# Designing a minibinder against a periplasmic heavy metal sensor

A phenylalanine set between two glycines in a loop marked our site on the target, a periplasmic heavy metal sensor from unclassified Candidatus Rokubacteria. The structures here were all computed, as were the binding outcomes drawn from them; nothing was measured.

Target sequence: MRALIWVLLTGTSLLAGSAAAQTHGSSPAHGGAAPGHTAGHPQGHIEALRCEERFEEVVRQGLGFGMAFTADRNGYPGPTHVLELRERLRLTSEQEGRVRALVAAMHAESRPAGAALLEAEARLRALFETKRAAEESLQAQVAESERLRAGLRLVHLRYHLRTREILTEAQRAVYHAARWDASR

Starting binder, 70 residues: MTKEEVLEEVKKLYRKKAKEKGKSEEEVEKTIELLEAFAPLTTLEDLEELKKMAKEPNGVKYVKNFAESH

A model of the two together, with the target as the first chain:
């Protein structure tokens, strides 16, 4: 289900034939090829696997791609990007040390939160793969996955709040220009 | 518009503009993969804002920075 949902969410961006290829998804997974349903199927399947693998890799690394966009562009800098810009921001040694601590603390929270999310998603998938999905257990597992997803986003947003407090207004202006300004 | 539809428009705009700016196919596809990987974790409101920014002259920079924000 997660791979199929993921493909559908990104599959309109992948291949038009992917949905048609999935119409013969009852083909055996154990090597007996069913004739007539391998058209765009292998290509769409490969793309879905790549997206899922990329998502898991990014989450496992504790990266927050896109989750803190609204904070980053509105005066709440990201601690990792502050370090990348440390020379342009002219960070003092004290500021740099505090931001490095925030990066470490953020990763200490985001990596376990990401691992928990991936584990919950695997349990949700297993309910269907083992045909043990039932209304109550499904509701509980979906709620758990969504709670963990929200928690992961909150970790990244929290560290944008904390990073803002380390920088001066002038430094935040330089950060914003470096990240979002059209001319510079 | 749905989140999926907005994402497709952002990807189309990015591909066109990144190609015009001479970005390598490898760099372009890496950014597209990040956008696709994180679409479930972002909101329709954020993607609509990104679409508006992608239309600006510096849209290539904005899409890349969006995908790498953390």
């Amino acid at each position: 289900m997660r791979a199929l949902i993921w493909v559908l969410l990104t599959g309109t961006s992948l291949l038009a034939g992917s949905a048609a290829a999935q119409t013969h998804g009852s083909s055996p997974a154990h090597g007996g090829a069913a004739p007539g349903h391998t058209a765009g199927h292998p290509q769409g399947h490969i793309e879905a696997l790549r997206c899922e693998e990329r998502f898991e890799e990014v989450v496992r690394q504790g990266l927050g791609f896109g989750m803190a966009f609204t904070a980053d562009r509105n005066g709440y800098p990201g601690p990792t990007h502050v370090l990348e810009l440390r020379e342009r921001l002219r960070l003092t040694s004290e500021q740099e040390g505090r931001v490095r601590a925030l990066v470490a603390a953020m990763h200490a929270e985001s990596r376990p939160a990401g691992a928990a999310l991936l584990e919950a998603e695997a349990r949700l998938r297993a309910l269907f793969e083992t045909k043990r999905a039932a209304e109550e257990s499904l509701q509980a597992q979906v709620a758990e996955s969504e709670r963990l997803r929200a928690g992961l986003r909150l970790v990244h947003l929290r560290y944008h709040l904390r990073t803002r407090e380390i920088l001066t207004e002038a430094q935040r202006a330089v950060y914003h220009a470096a990240r979002w300004d059209a001319s510079r | 518009m749905t989140k999926e539809e907005v994402l497709e428009e952002v990807k189309k705009l990015y591909r066109k503009k990144a190609k015009e700016k001479g970005k390598s196919e490898e760099e372009v596809e890496k950014t597209i993969e990040l956008l696709e990987a994180f679409a479930p974790l972002t909101t329709l409101e954020d993607l609509e804002e990104l679409k508006k920014m992608a239309k600006e002259p510096n849209g290539v920079k904005y899409v890349k920075n969006f995908a790498e924000s953390h």

That phenylalanine was target F65. The binder's second helix lay against it and target F55, the third crossed target F69, and the fourth met target R179 and W180, ending in a tail near target T80 and H81. Substitutions always refer to the binder, and each variant was built on the best design so far, which we call the reference.

## N58->D

The N58->D mutant was predicted to bind just as the reference did. This loop residue traded packing and a backbone hydrogen bond at target A182 for packing and hydrogen bonds at target S183, and the pose shifted. The exchange seemed even, and the substitution was set aside.

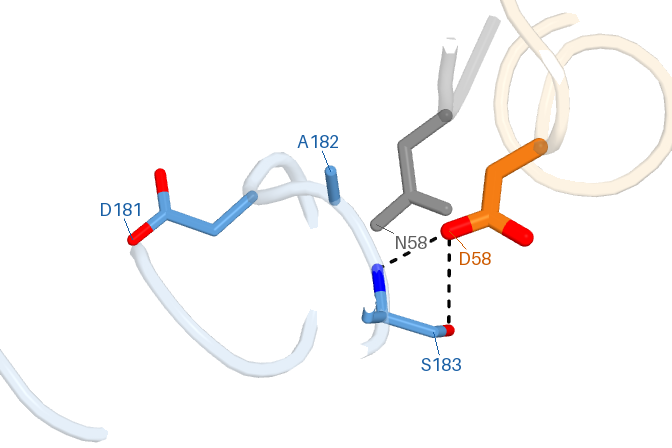
N58->D near target D181, A182 and S183, with the old side chain gray, the new one orange and the target's residues blue. These views use one predicted model apiece and draw its polar contacts as dashes; only those that persist from model to model count as bonds in the text.

## N58->D/S69->T/H70->D

Next to the reference, N58->D/S69->T/H70->D was predicted to bind better, and all three substitutions were carried forward. In a shifted pose, binder D70 hydrogen-bonded to target T80, H107 and H156, partners that suit a carboxylate and with which the histidine had made no such bonds. Binder T69 kept the serine's bond to target R179 and added packing on target A68, F69 and D72. Since N58->D alone had been neutral, the tail probably supplied the gain, though we could not divide it between the two positions.

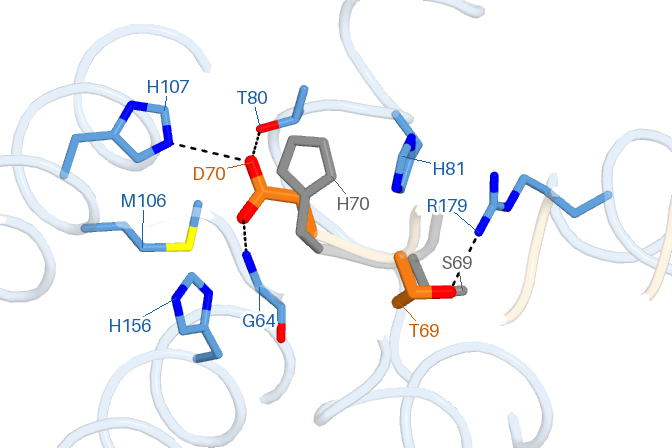
H70->D and S69->T with target G64, T80, H81, M106, H107, H156 and R179.

## A67->V

The A67->V variant showed stronger computed binding and became the reference. In the fourth helix, valine only grazed target F65, much as alanine had. Elsewhere, binder D46 regained a salt bridge to target R153 that the previous variant had lost, while binder D70 let go of target H156. The valine's own contacts did not explain the improvement.

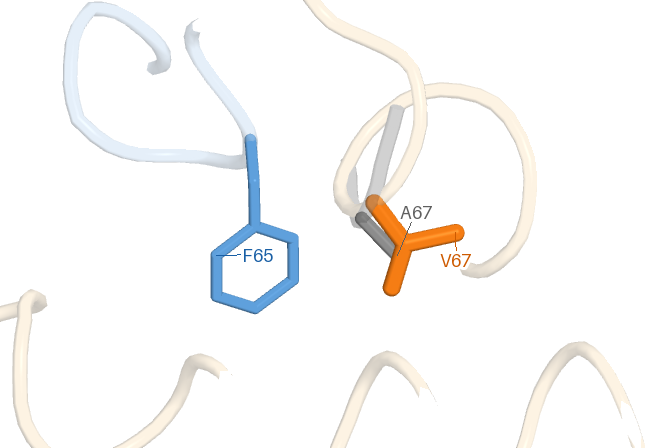
A67->V beside target F65.

## D70->Y

The D70->Y mutant was expected to bind less avidly than the reference. Tyrosine packed against target G64, F65, T80 and H81, but gave up the aspartate's hydrogen bonds to target G64, T80 and H107. Apparently a ring could not replace that polar network, and aspartate stayed.

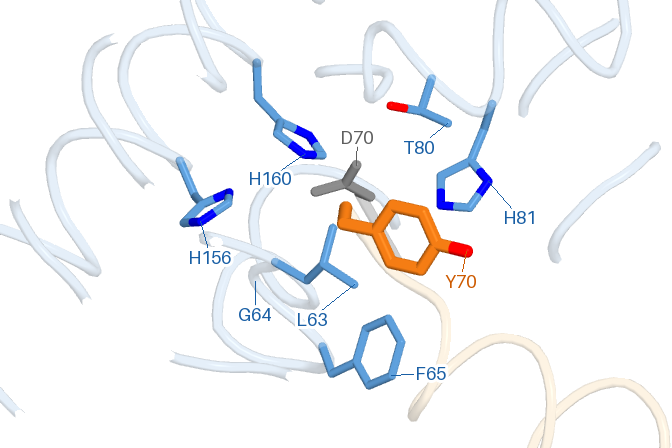
D70->Y among target L63, G64, F65, T80, H81, H156 and H160.

## L35->V/L41->K/V67->W

L35->V/L41->K/V67->W was predicted to bind far worse and was discarded. No reliable pose emerged, so we can only reason from the old contacts. Binder L35 had no lasting partner, but L41 had rested on target F55, M67 and R149, where lysine would put positive charge beside nonpolar groups and an arginine. Tryptophan might also have crowded target F65. Neither explanation was tested alone.

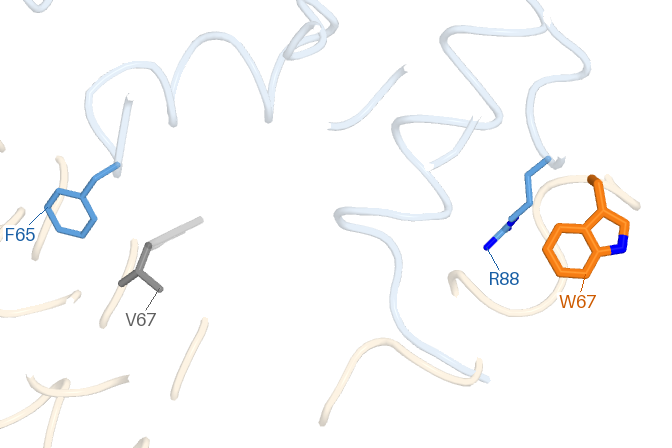
V67->W laid onto the earlier design's pose, with target F65 and R88.

## E36->W/A37->M/E68->D

E36->W/A37->M/E68->D gave weaker modelled binding and was dropped. In the second helix, W36 left target M1 and R2 for target W6 and C51, and M37 reached target R54 as well as F55. Binder D68 added hydrogen bonds to target H81 and R179. But the pose moved, and binder E33, L34 and F38 each lost some packing, so the added bulk may have unseated the helix.

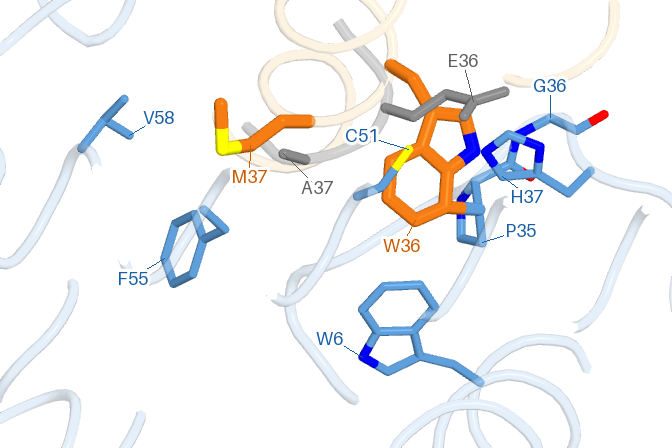
E36->W and A37->M with target W6, P35, G36, H37, C51, F55 and V58.

## E4->Q/D70->N

The E4->Q/D70->N mutant was expected to bind less avidly, so we kept the reference. Binder N70 retained backbone bonds with target T80 and H81 but lost the side-chain bonds to target T80 and H107. Together with the tyrosine result, this suggested that the carboxylate mattered. However, binder position 4, in the first helix, also lost its packing on target W6 and may have contributed.

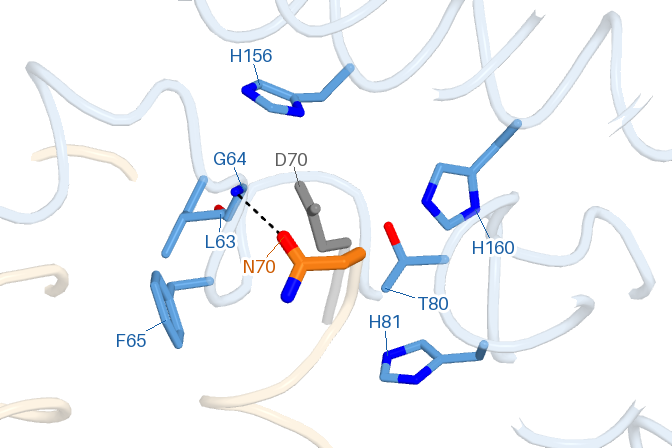
D70->N among target L63, G64, F65, T80, H81, H156 and H160.

## A39->Q

Next to the reference, A39->Q bound equally well in the prediction and was not adopted. Alanine at this second-helix position had no persistent partner, and glutamine merely brushed target L9, probably too lightly to matter.

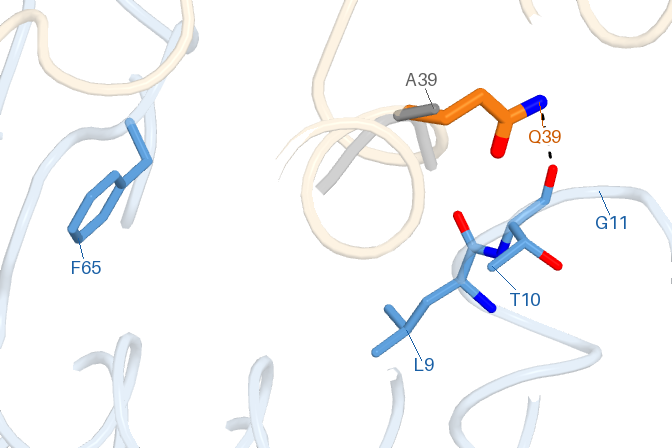
A39->Q with target L9, T10, G11 and F65.

## T42->V/T43->P

T42->V/T43->P showed stronger predicted binding and became the reference. Both threonines, in the loop after the second helix, had hardly reached the target. Now binder V42 packed on target G66, and binder P43 on target R153. Nonpolar side chains plausibly fitted more snugly, and proline may have stiffened the turn, but the two were not tested separately.

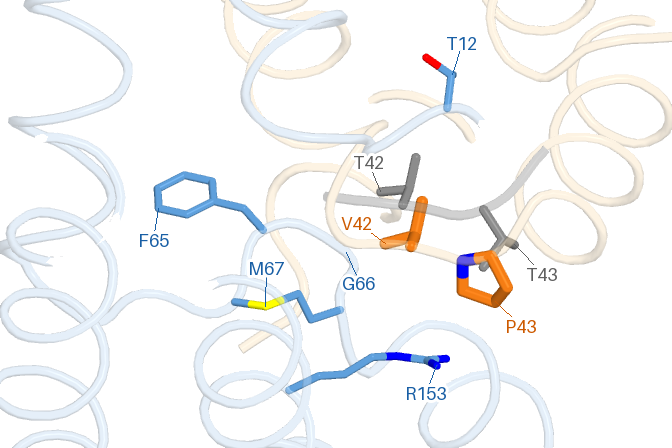
T42->V and T43->P with target T12, F65, G66, M67 and R153.

## V42->L/D46->N

The V42->L/D46->N mutant was predicted to bind less avidly and was rejected. Leucine packed on target M67 instead of G66. In the third helix, N46 stayed against target F69 but exchanged the salt bridge with target R153 for a hydrogen bond to target T70. Losing the charge pair was a plausible cost, although the larger loop residue could share the blame.

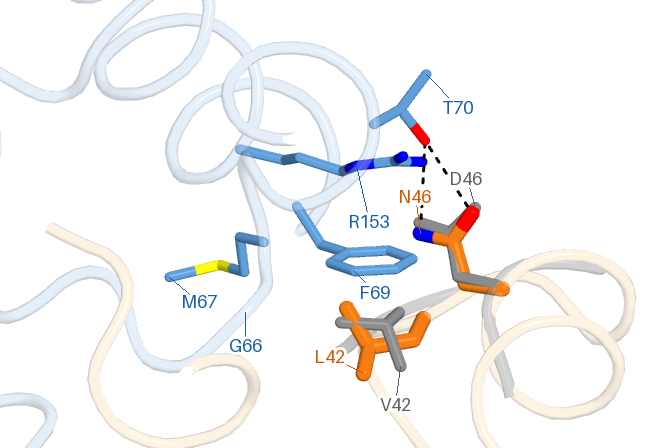
D46->N and V42->L with target G66, M67, F69, T70 and R153.

## A39->M/D46->S/N65->P

A39->M/D46->S/N65->P was computed to bind far worse and was abandoned. Binder M39 found target W6 and T10, but binder S46 lost the salt bridge and scarcely reached target F69 or R153. Binder P65 still touched target W180, yet lacked the asparagine's side-chain bond to the backbone of target R179. Proline could also have distorted the fourth helix, so several losses may have combined.

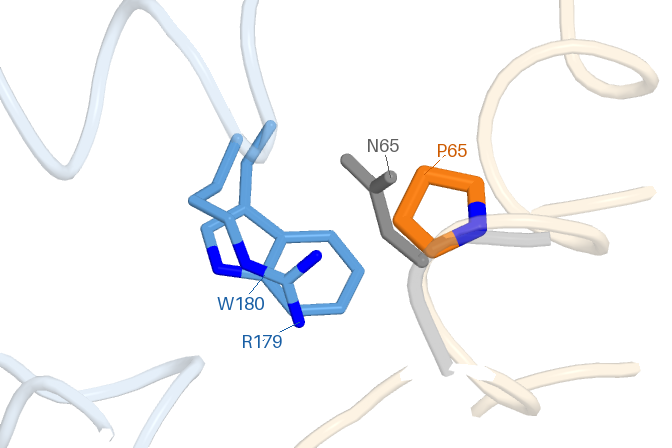
N65->P beside target R179 and W180.

## E29->Q/Y62->F/K64->H

E29->Q/Y62->F/K64->H gave predicted binding on par with the reference, which stayed in place. Binder positions 29 and 64 had no regular target contact before or after. In the fourth helix, F62 lost the tyrosine's bonds to the backbone of target W180 and A182 but still packed on target W180 and D181, suggesting that the hydroxyl was dispensable.

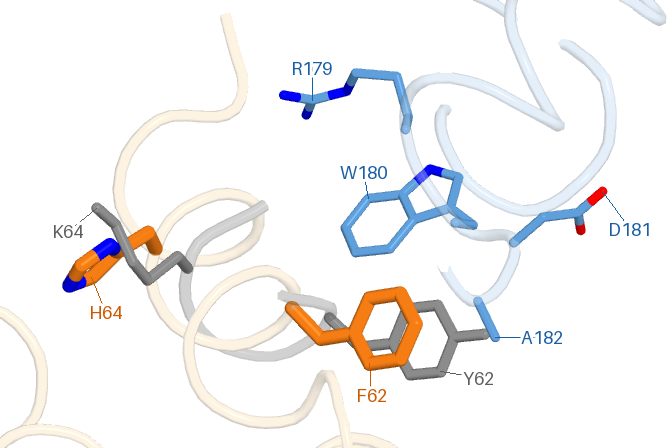
Y62->F and K64->H with target R179, W180, D181 and A182.

## E29->Q/F38->V/Y62->F

The E29->Q/F38->V/Y62->F mutant was expected to bind more avidly, and all three substitutions were kept. Binder Q29 and F62 behaved as in the preceding variant, pointing to position 38 as the likely cause. Phenylalanine there had packed on target V58, V59 and F65; valine instead met target F65, G66 and M67. Binder L41 also gained contact with target F65, so the smaller side chain perhaps let the second helix settle against that loop.

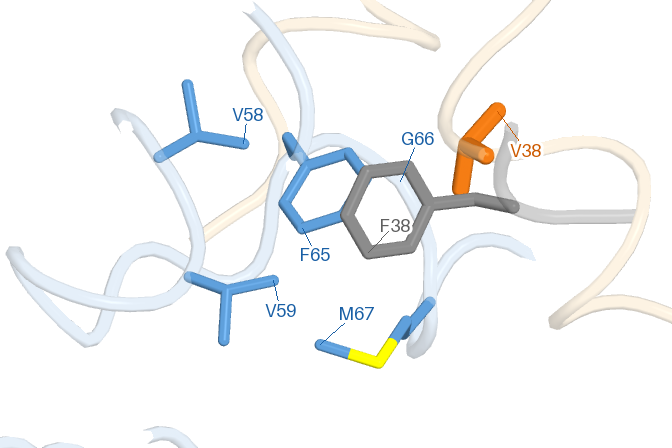
F38->V with target V58, V59, F65, G66 and M67.

## L13->I/R15->L/K64->H

L13->I/R15->L/K64->H was modelled as binding about as well as the reference and was not retained. These positions, in the first and fourth helices, had no sustained contact with the target in either form, which fitted the unchanged outcome.

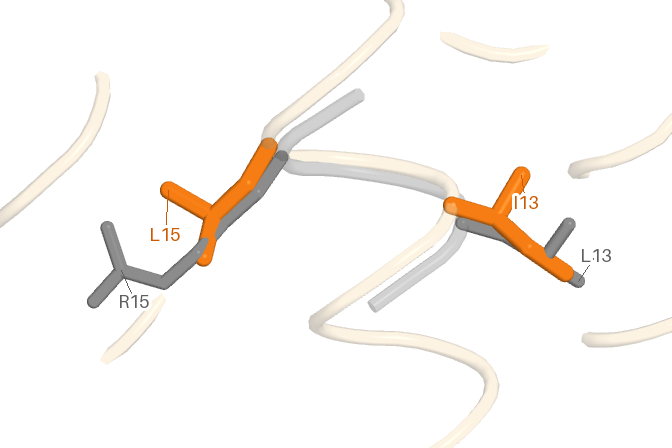
R15->L and L13->I, with no target residue close enough to be drawn.

## K21->A/K30->E/K64->H

K21->A/K30->E/K64->H likewise left predicted binding about level, and the reference stood. Binder positions 21 and 64 stayed clear of the target. Binder K30 had packed on target R54 despite their like charges. Glutamate removed that repulsion, but in a shifted pose it only skimmed the arginine and formed no salt bridge.

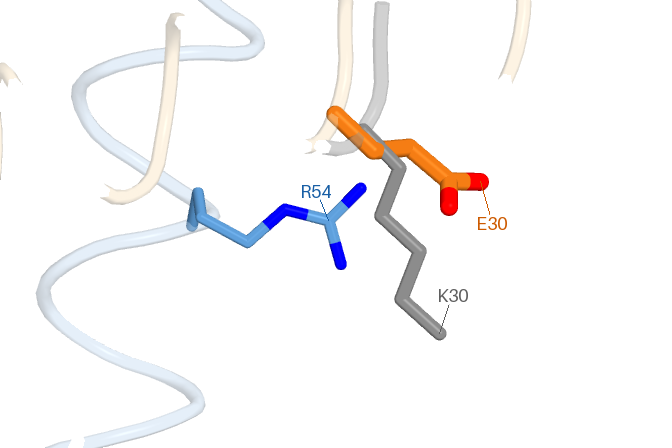
K30->E beside target R54.

## The design and its interface

The best design overall came from the E29->Q/F38->V/Y62->F variant and also carried T42->V/T43->P/N58->D/A67->V/S69->T/H70->D. It was predicted to bind far better than the starting binder, with a confidently modelled interface.

Final binder: MTKEEVLEEVKKLYRKKAKEKGKSEEEVQKTIELLEAVAPLVPLEDLEELKKMAKEPDGVKFVKNFVETD

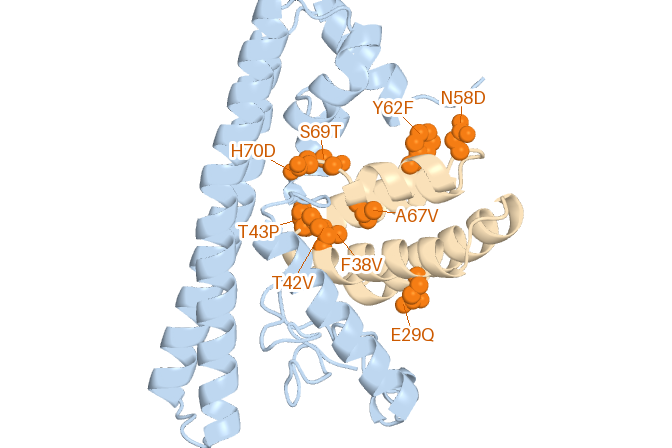
The whole final complex, with the target pale blue, the binder pale orange and side chains that differ from the start as orange spheres.

So what did this target want? Around target F55, F65 and M67, the predictions favored compact nonpolar side chains: binder A37, V38, L41 and V42, followed by P43 against target R153. They favored aspartate at binder position 70, bonded to target T80 and H107, and probably at position 46, paired with target R153. Valine at binder position 67 helped for unclear reasons, and threonine at 69 accompanied a gain.

The final model also relied on binder E33 and E49 for salt bridges to target R54 and R73, and on binder M53 and F66 to cover target F69, though none was varied. Binder N65 bonded to target R179, while either aromatic tried at binder position 62 served against target W180.

The predictions argued against tyrosine at binder position 70. Less certainly, because the substitutions came in groups, they disfavored neutralizing either aspartate, lysine at 41, proline at 65, and extra bulk at 36, 37 or 42 or tryptophan at 67.